The starting design is a nanobody that lies against its target with all three CDR loops and part of its framework. The target is an HNH nuclease domain-containing protein from Coriobacteriales, possibly just one domain of it.

Target sequence: MIVPRYDWELDALLREQRKRNGHDRAFYNSARWRRLRARVLAEFHGESQYELGLEPSRYVPAETVHHVMHVDEYPGWALSEFALDADGNLIRNLIPLSHAAHDIAHGRFGKNVRAQAALTDEMW

Starting nanobody: QVQLVESGGGLVQAGGSLRLSCAASGNIYWLNIMGWYRQTPGSQRELVATIASGSRYYAGNTNYVDSVKGRFTISGDNAKNTVYLQMSSLKPEDTAVYYCNLGQWNFPDMKPKDYWGQGTQVTVSS

Structure prediction before any mutation:
């Protein structure tokens, strides 16, 4: 296994697509993303990871795979299950979540038009 | 809060072996990555080895920097929230302070968080 590396070619591609289109739908509809999303969901047996941590724990289907390194800020991590933070520490980048858990992850910090658009694109 | 305690460092001759341990306590979630980083004076910390927990149904995935592959093995005991670094065929270049790290998705605030141990010195004499 190798340490993940930031994909600068993907970064440039996704920034150009967003500039042209105003959103990231092309990425979320891409074959590369859909294959990665399916593999990650299979790894986690289709279960939302947030509700497993509740008391009592609940088994809820995942409806999205959440990017910890947001695609709009870090497009070069968008196709990586693991990423490196600014200090070079390995983090898990892709987390299966239910629709409700995904909304909680973004909604608790207020809303702006771009943040809301990113949530919608991830559900596609 | 999470606390990490390293042990097992020391002085060893080249070609020798050491086993480092890192015990984590506090609010540990299943989506975590534990591992070892090392640092020499005047340099940035470098990743040595990590083990990631998977889903509730998986053993964790391991990663190694190229310079330690085949010589170091990371393993974990999930019941004890403890990871081990078995270090074999040690070289003087492995001399460093070894730090344990735990990075996790902190479910209450839905953000990644990471924690560091105090470090344990490993010294490999020629």
């Amino acid at each position: 296994m190798i340490v993940p590396r930031y994909d600068w070619e993907l970064d440039a591609l996704l920034r150009e697509q967003r500039k042209r289109n105003g959103h990231d739908r092309a990425f979320y509809n891409s074959a590369r993303w859909r294959r990665l999303r399916a593999r990650v969901l299979a790894e986690f047996h289709g279960e939302s990871q947030y509700e497993l941590g509740l008391e009592p724990s609940r088994y809820v289907p995942a409806e999205t795979v959440h990017h910890v390194m947001h695609v709009d800020e870090y497009p070069g991590w968008a196709l990586s299950e693991f990423a490196l933070d600014a200090d070079g520490n390995l983090i898990r980048n892709l987390i299966p979540l239910s629709h409700a858990a995904h909304d909680i992850a973004h909604g608790r910090f207020g809303k702006n038009v771009r943040a809301q658009a990113a949530l919608t694109d991830e559900m596609w | 809060q999470v606390q990490l305690v390293e042990s097992g460092g020391g002085l060893v001759q080249a070609g020798g072996s050491l086993r480092l341990s890192c015990a984590a306590s506090g609010n540990i979630y299943w989506l975590n990555i534990m591992g070892w980083y090392r640092q020499t004076p005047g340099s940035q910390r470098e990743l040595v080895a990590t083990i990631a927990s998977g889903s509730r149904y998986y053993a964790g995935n391991t990663n190694y920097v190229d310079s330690v592959k085949g010589r170091f093995t990371i393993s974990g005991d999930n019941a004890k929230n403890t990871v081990y670094l078995q270090m074999s065929s040690l070289k003087p270049e492995d001399t460093a302070v070894y730090y344990c790290n735990l990075g996790q998705w902190n479910f209450p605030d839905m953000k990644p968080k990471d924690y560091w141990g105090q470090g344990t010195q490993v010294t490999v004499s020629s």

Positions are numbered sequentially along each chain, not by an antibody scheme. Nothing here is measured in a lab: the structures come from a prediction model, and every outcome is a call made from its interface score.

The nanobody's CDR1 spans the target's F44, Q49 and a strand running from N89 to R92. CDR2 sits by target residues E43 to E47 and F82, while CDR3 reaches Y50, V68 and I95. Each trial alters the nanobody and is compared with the parent sequence, the best design up to that point.

Trial 1. What happens with I to T at position 33 and Y to W at position 57? I33 packs against the target's F82, L90, I91 and R92, while Y57 rests on target H45 and hydrogen-bonds to E47.

Result: Predicted binding is weaker, and the parent stays. The model finds no reliable pose, so neither substitution can be singled out.

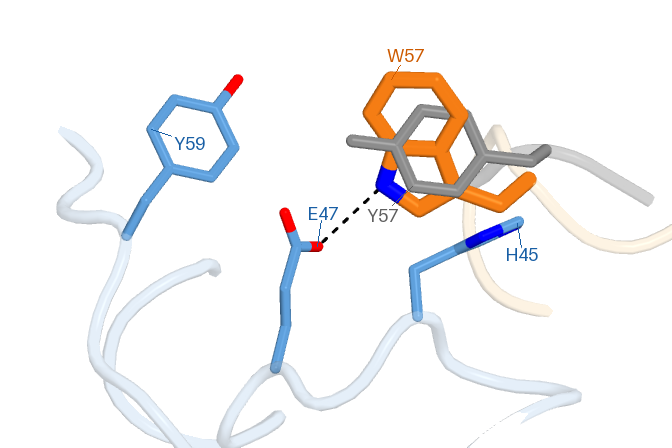
Y to W at position 57 near target H45, E47 and Y59, with the old side chain gray, the new one orange and target residues blue. Dashes in these pictures mark polar contacts in a single prediction; the text goes by what most predictions agree on, which may be fewer bonds.

Trial 2. How does A to P at position 52 fare? This CDR2 alanine touches the target's F82.

Result: Predicted affinity is about the same, so the alanine stays. Proline meets the same ring, apparently fitting without adding much.

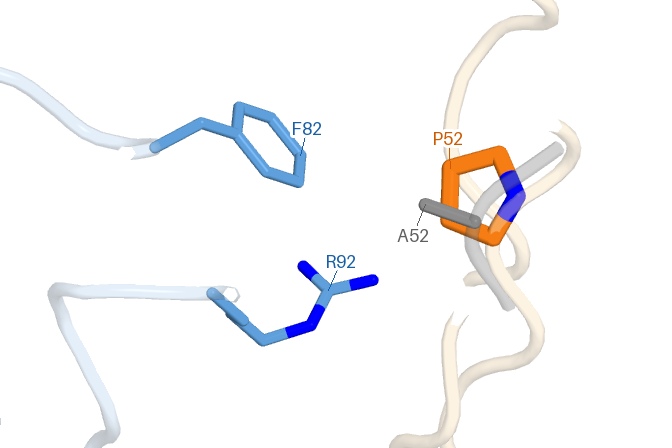
A to P at position 52, with target F82 and R92.

Trial 3. What about P to M at position 108 with D to L at position 114, both in CDR3? P108 has no lasting contact, and D114 sits near the target's D85, another negative charge.

Result: The design is predicted to bind better and becomes the parent. L114 packs on target N89, M108 finds no steady partner, and the nanobody's F107 and P112 gain target G53 and I91. Relief of charge repulsion is a plausible reason, though the substitutions are not separated.

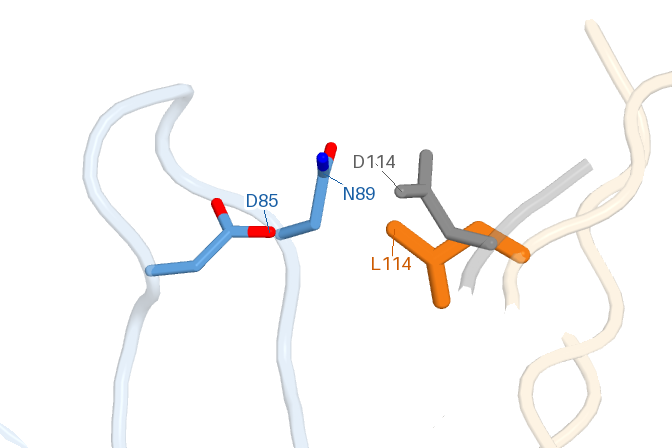
D to L at position 114, with target D85 and N89.

Trial 4. What does P to L at position 112 do? The proline lies against the target's V68 and I91.

Result: The score is essentially level, and the parent stands. Leucine keeps I91 but loses V68, suggesting that this contact is dispensable.

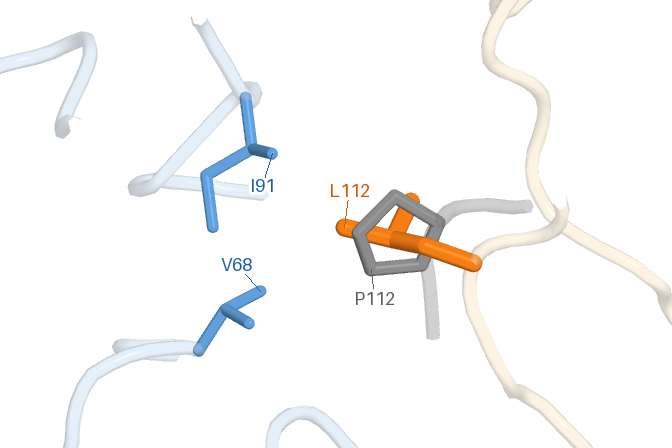
P to L at position 112, with target V68 and I91.

Trial 5. And L to I at position 31, together with P to L at position 112? L31 touches the target's F44, Q49 and R92, and P112 its V68 and I91.

Result: This pair is inferior by the score and is dropped. Since L112 alone is neutral, suspicion falls on I31. It keeps leucine's partners and adds target I95, but its branching near the backbone may suit the loop less well.

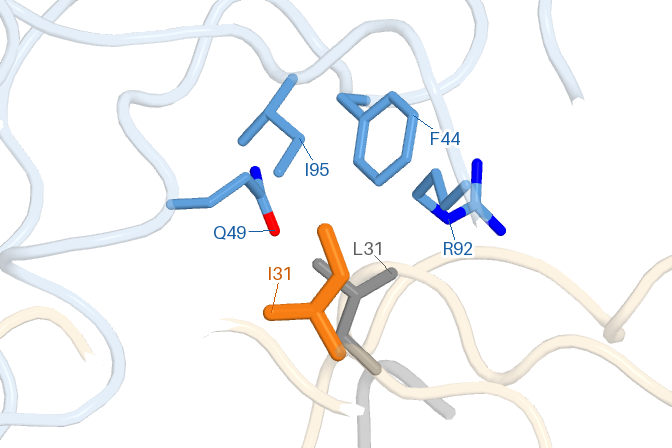
L to I at position 31, with target F44, Q49, R92 and I95.

Trial 6. What comes of I to V at position 33 and Y to W at position 58? I33 sits among the target's F82, L90, I91 and R92, and Y58 leans on its E43.

Result: Predicted binding hardly moves, and neither is kept. V33 retains only I91, and W58 has no steady partner. The contacts don't explain why these losses cost so little.

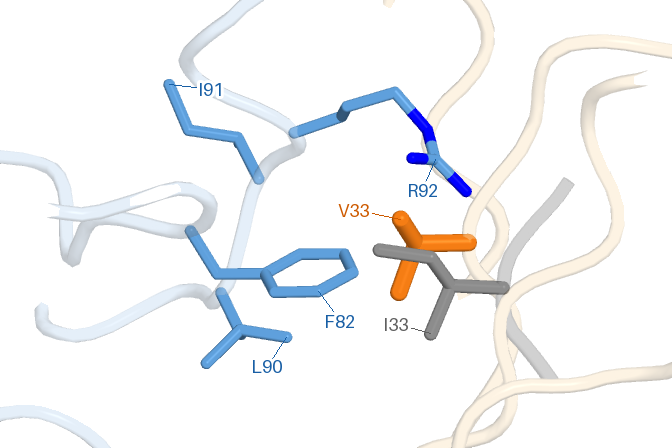
I to V at position 33, with target F82, L90, I91 and R92.

Trial 7. How about L to F at position 31 with I to V at position 33? Between them, the old residues cover target F44, Q49, F82 and L90 to R92.

Result: Predicted affinity is far lower, and the parent remains. No dependable pose emerges. A bulky ring at 31 may crowd the site, but the valine could share the blame.

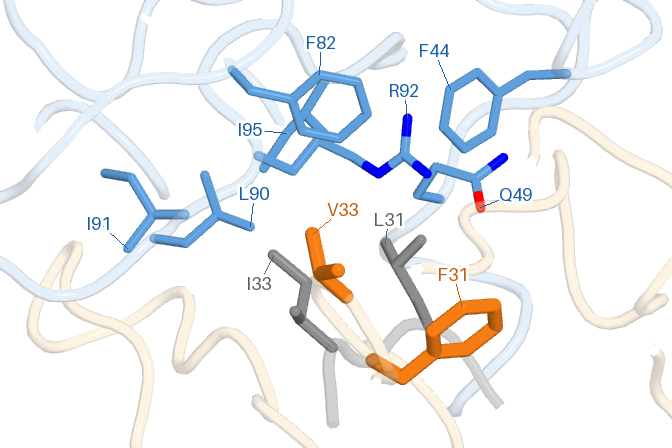
L to F at position 31 and I to V at position 33, with target F44, Q49, F82, L90, I91, R92 and I95.

Trial 8. What follows from G to F at position 54 and L to D at position 114? G54 only grazes the target's E43, F44 and R92, while L114 rests on its N89.

Result: The design is predicted to bind worse and is set aside. F54 packs on all three neighbors. D114 hydrogen-bonds to N89 but again lies near target D85, so repulsion may be back, although the phenylalanine could also contribute.

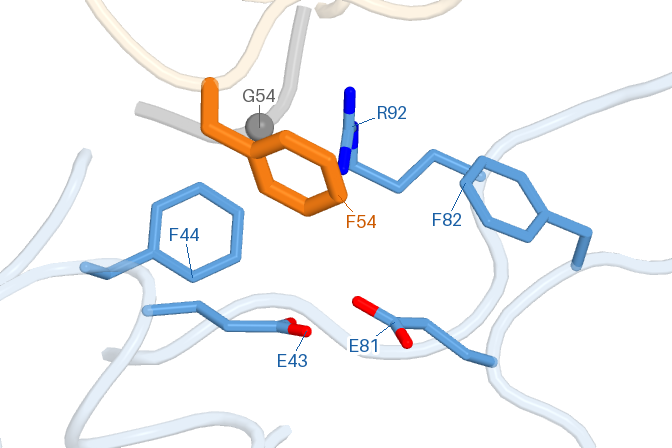
G to F at position 54, with target E43, F44, E81, F82 and R92.

Trial 9. Does D to L at position 109 make a difference? This CDR3 aspartate has no regular partner on the target.

Result: Predicted affinity is roughly unchanged, so D109 stays. Leucine reaches A117, M123 and W124 in the target's tail, which may be too mobile to reward the contact.

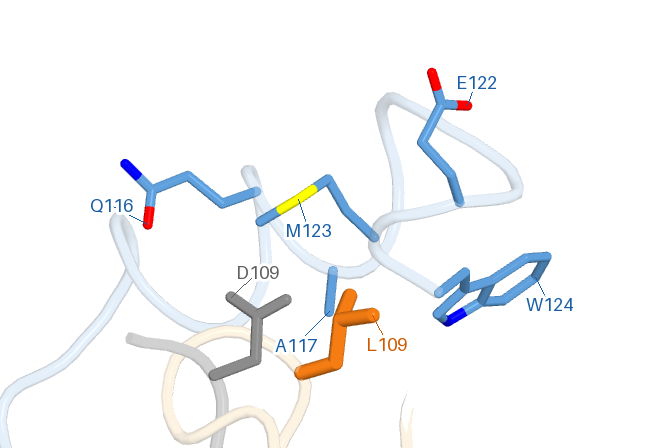
D to L at position 109, with target Q116, A117, E122, M123 and W124.

Trial 10. What about S to R at position 55 and Y to K at position 57? S55 touches target F44 and hydrogen-bonds to the backbone of E43, while Y57 engages target H45 and E47.

Result: The two designs score about alike, and the parent is retained. R55 forms a salt bridge with E47 and packs on target L52, perhaps making up for K57, which holds no steady contact.

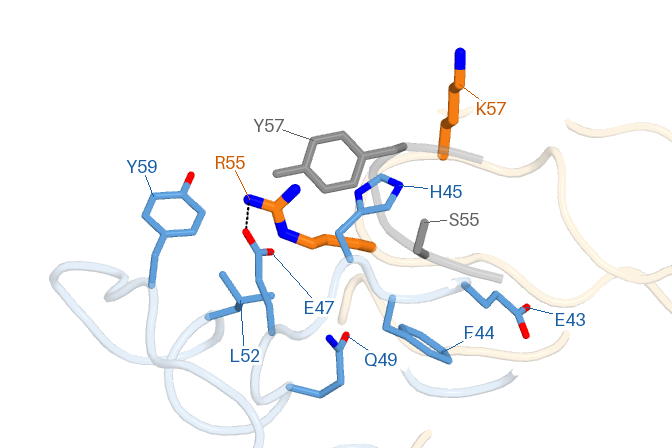
S to R at position 55 and Y to K at position 57, with target E43, F44, H45, E47, Q49, L52 and Y59.

Trial 11. How does A to P at position 52 fare in the parent that carries M108 and L114? The alanine still touches target F82.

Result: Predicted binding is stronger, and P52 joins the parent. It too packs on F82, but the nanobody's Y57 gains target F44 and a hydrogen bond to Q49, while S53 loses its backbone bond to target R92. Proline may favor a different CDR2 shape, a benefit that seems to depend on the background, given trial 2.

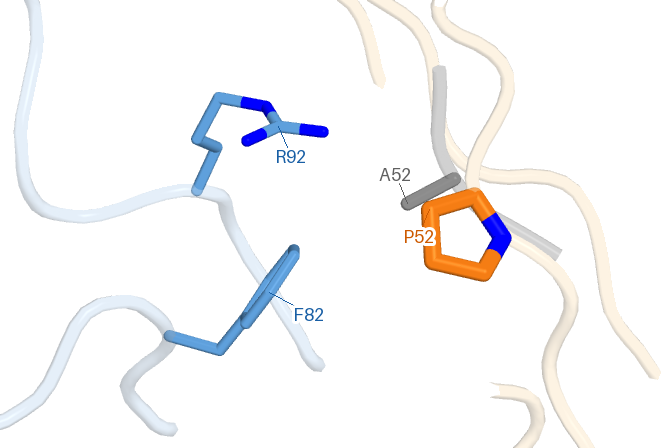
A to P at position 52, with target F82 and R92.

Trial 12. What happens with L to M at position 31 and S to I at position 53? L31 now packs on target F44 and R92, and S53 has no steady contact.

Result: The design is far inferior by the score, and both are discarded. M31 keeps F44 and trades R92 for target Q49 and I95, while I53 touches nothing consistently. These contacts don't account for so large a drop.

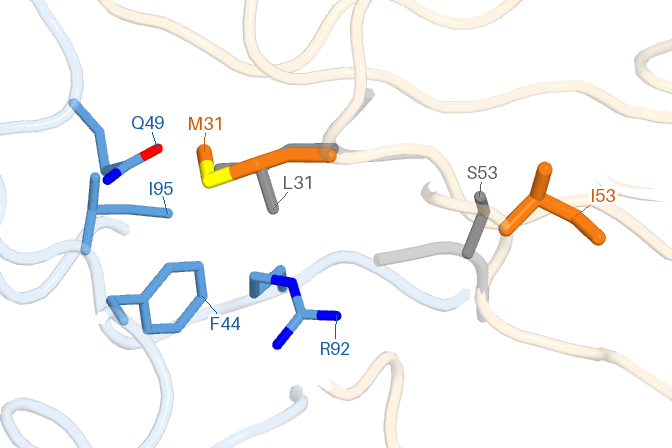
L to M at position 31 and S to I at position 53, with target F44, Q49, R92 and I95.

Trial 13. What do R to G at position 56 and Y to N at position 57 bring? R56 forms a salt bridge with target E47. Y57 lies across target E43, F44 and H45 and hydrogen-bonds to E47 and Q49.

Result: Predicted binding is much weaker, so the parent holds. Neither new residue keeps a steady contact. Unlike in trial 10, no new arginine steps in, and leaving this acidic patch unattended is the likely cost.

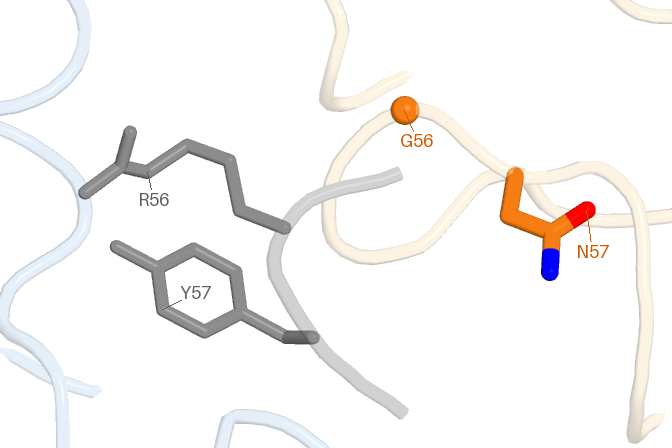
R to G at position 56 and Y to N at position 57, with the old binder laid onto the new pose and no target residue close enough to draw.

Trial 14. How do D to E at position 109 and K to E at position 111 fare? Neither old residue is in steady contact with the target.

Result: Predicted affinity is lower, and the pair is dropped. E109 just brushes target R108, and E111 stays free. Elsewhere, the nanobody's Y57 loses target Q49 and A59 loses its bond to target R92, so the effect may be indirect.

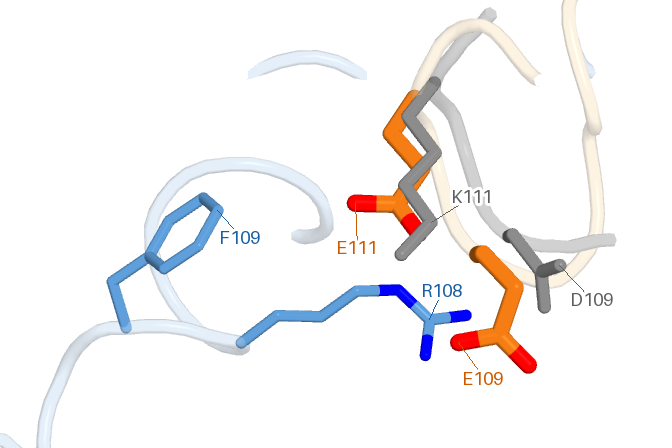
D to E at position 109 and K to E at position 111, with target R108 and F109.

Trial 15. What does A to K at position 59 do? The alanine's backbone hydrogen-bonds to the target's R92.

Result: This variant is predicted to bind worse, and A59 stays. The bond disappears, and the nanobody's Y57 lets go of target F44 and Q49. A long, positive side chain near an arginine probably unsettles the loop.

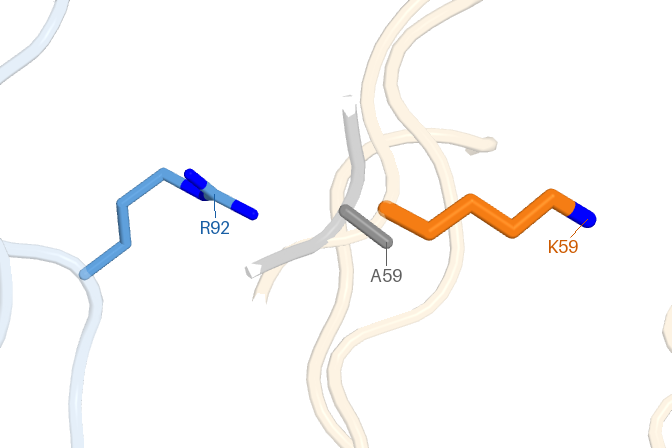
A to K at position 59, with target R92.

Trial 16. What about I to V at position 33 on its own? I33 still packs against target F82, L90, I91 and R92.

Result: Predicted affinity falls sharply, and isoleucine is kept. Valine only skims F82, L90 and R92, and the nanobody loses W30's hydrogen bond to target Q49 and R56's salt bridge. The extra carbon seems to matter in this parent, though valine was tolerated alongside W58 before P52 arrived.

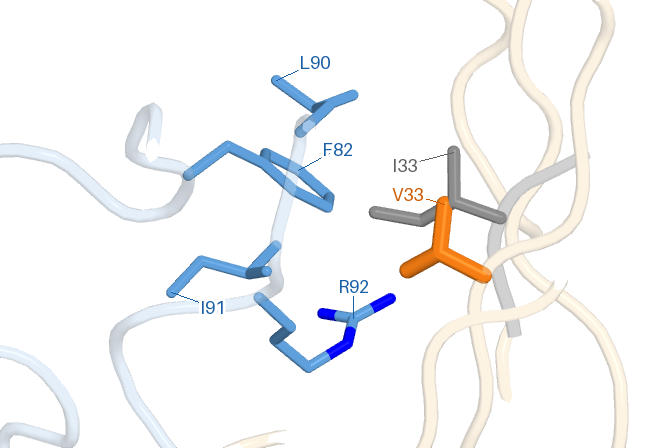
I to V at position 33, with target F82, L90, I91 and R92.

Trial 17. What comes of N to Y at position 32? This CDR1 asparagine makes no steady contact with the target.

Result: The design is superior by the score and becomes the parent. Y32 has no steady contact either, but the nanobody's W30 gains packing on target Q49 and G53, and F107 on target Y50, while Y57 and W105 each lose some. The tyrosine may help by bracing the loops.

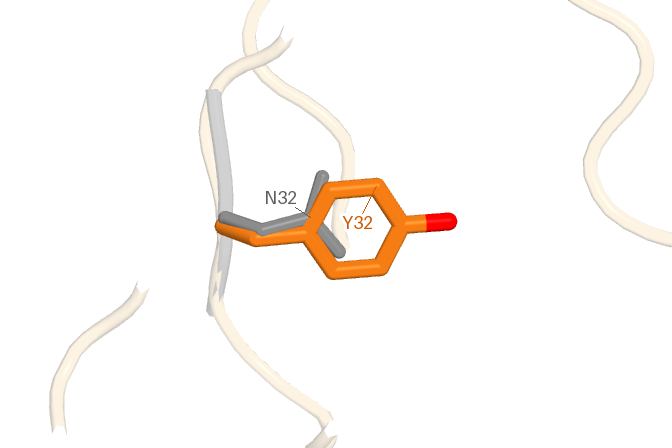
N to Y at position 32, with no target residue close enough to draw.

That design is the best overall, carrying Y32, P52, M108 and L114. It is predicted to bind far better than the start, with a confidently modelled interface.

Final nanobody: QVQLVESGGGLVQAGGSLRLSCAASGNIYWLYIMGWYRQTPGSQRELVATIPSGSRYYAGNTNYVDSVKGRFTISGDNAKNTVYLQMSSLKPEDTAVYYCNLGQWNFMDMKPKLYWGQGTQVTVSS

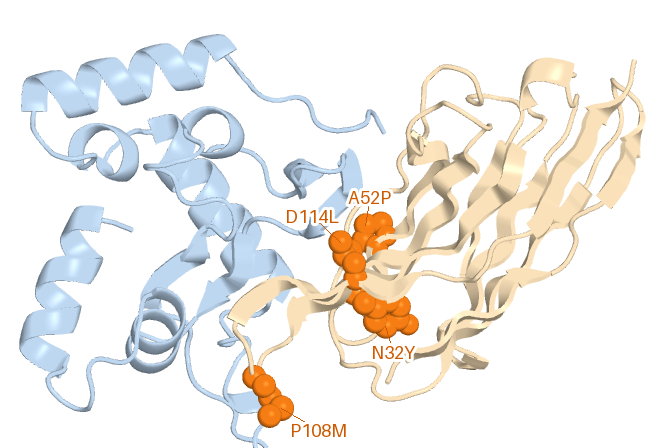
The final complex, with the target pale blue, the binder pale orange and side chains that differ from the start as orange spheres.

For this target, the predictions favor a hydrophobic CDR1: isoleucine at 33 against target F82 and L90 to R92, and leucine at 31 against target F44. Every design that replaces L31 scores worse, though always with a second substitution. The nanobody's W30, Y37, W105, F107 and M110 also carry the modelled interface, but are never varied.

In CDR2, the predictions favor proline at 52 in the later background, arginine at 56 and tyrosine at 57 facing target E47 and Q49, and a small residue at 59 beside target R92. They also favor tyrosine at 32, despite its lack of direct contact, and leucine at 114 near target D85, kept together with M108. They argue against shrinking I33, removing R56 and Y57 together, placing lysine at 59, and making CDR3 more acidic.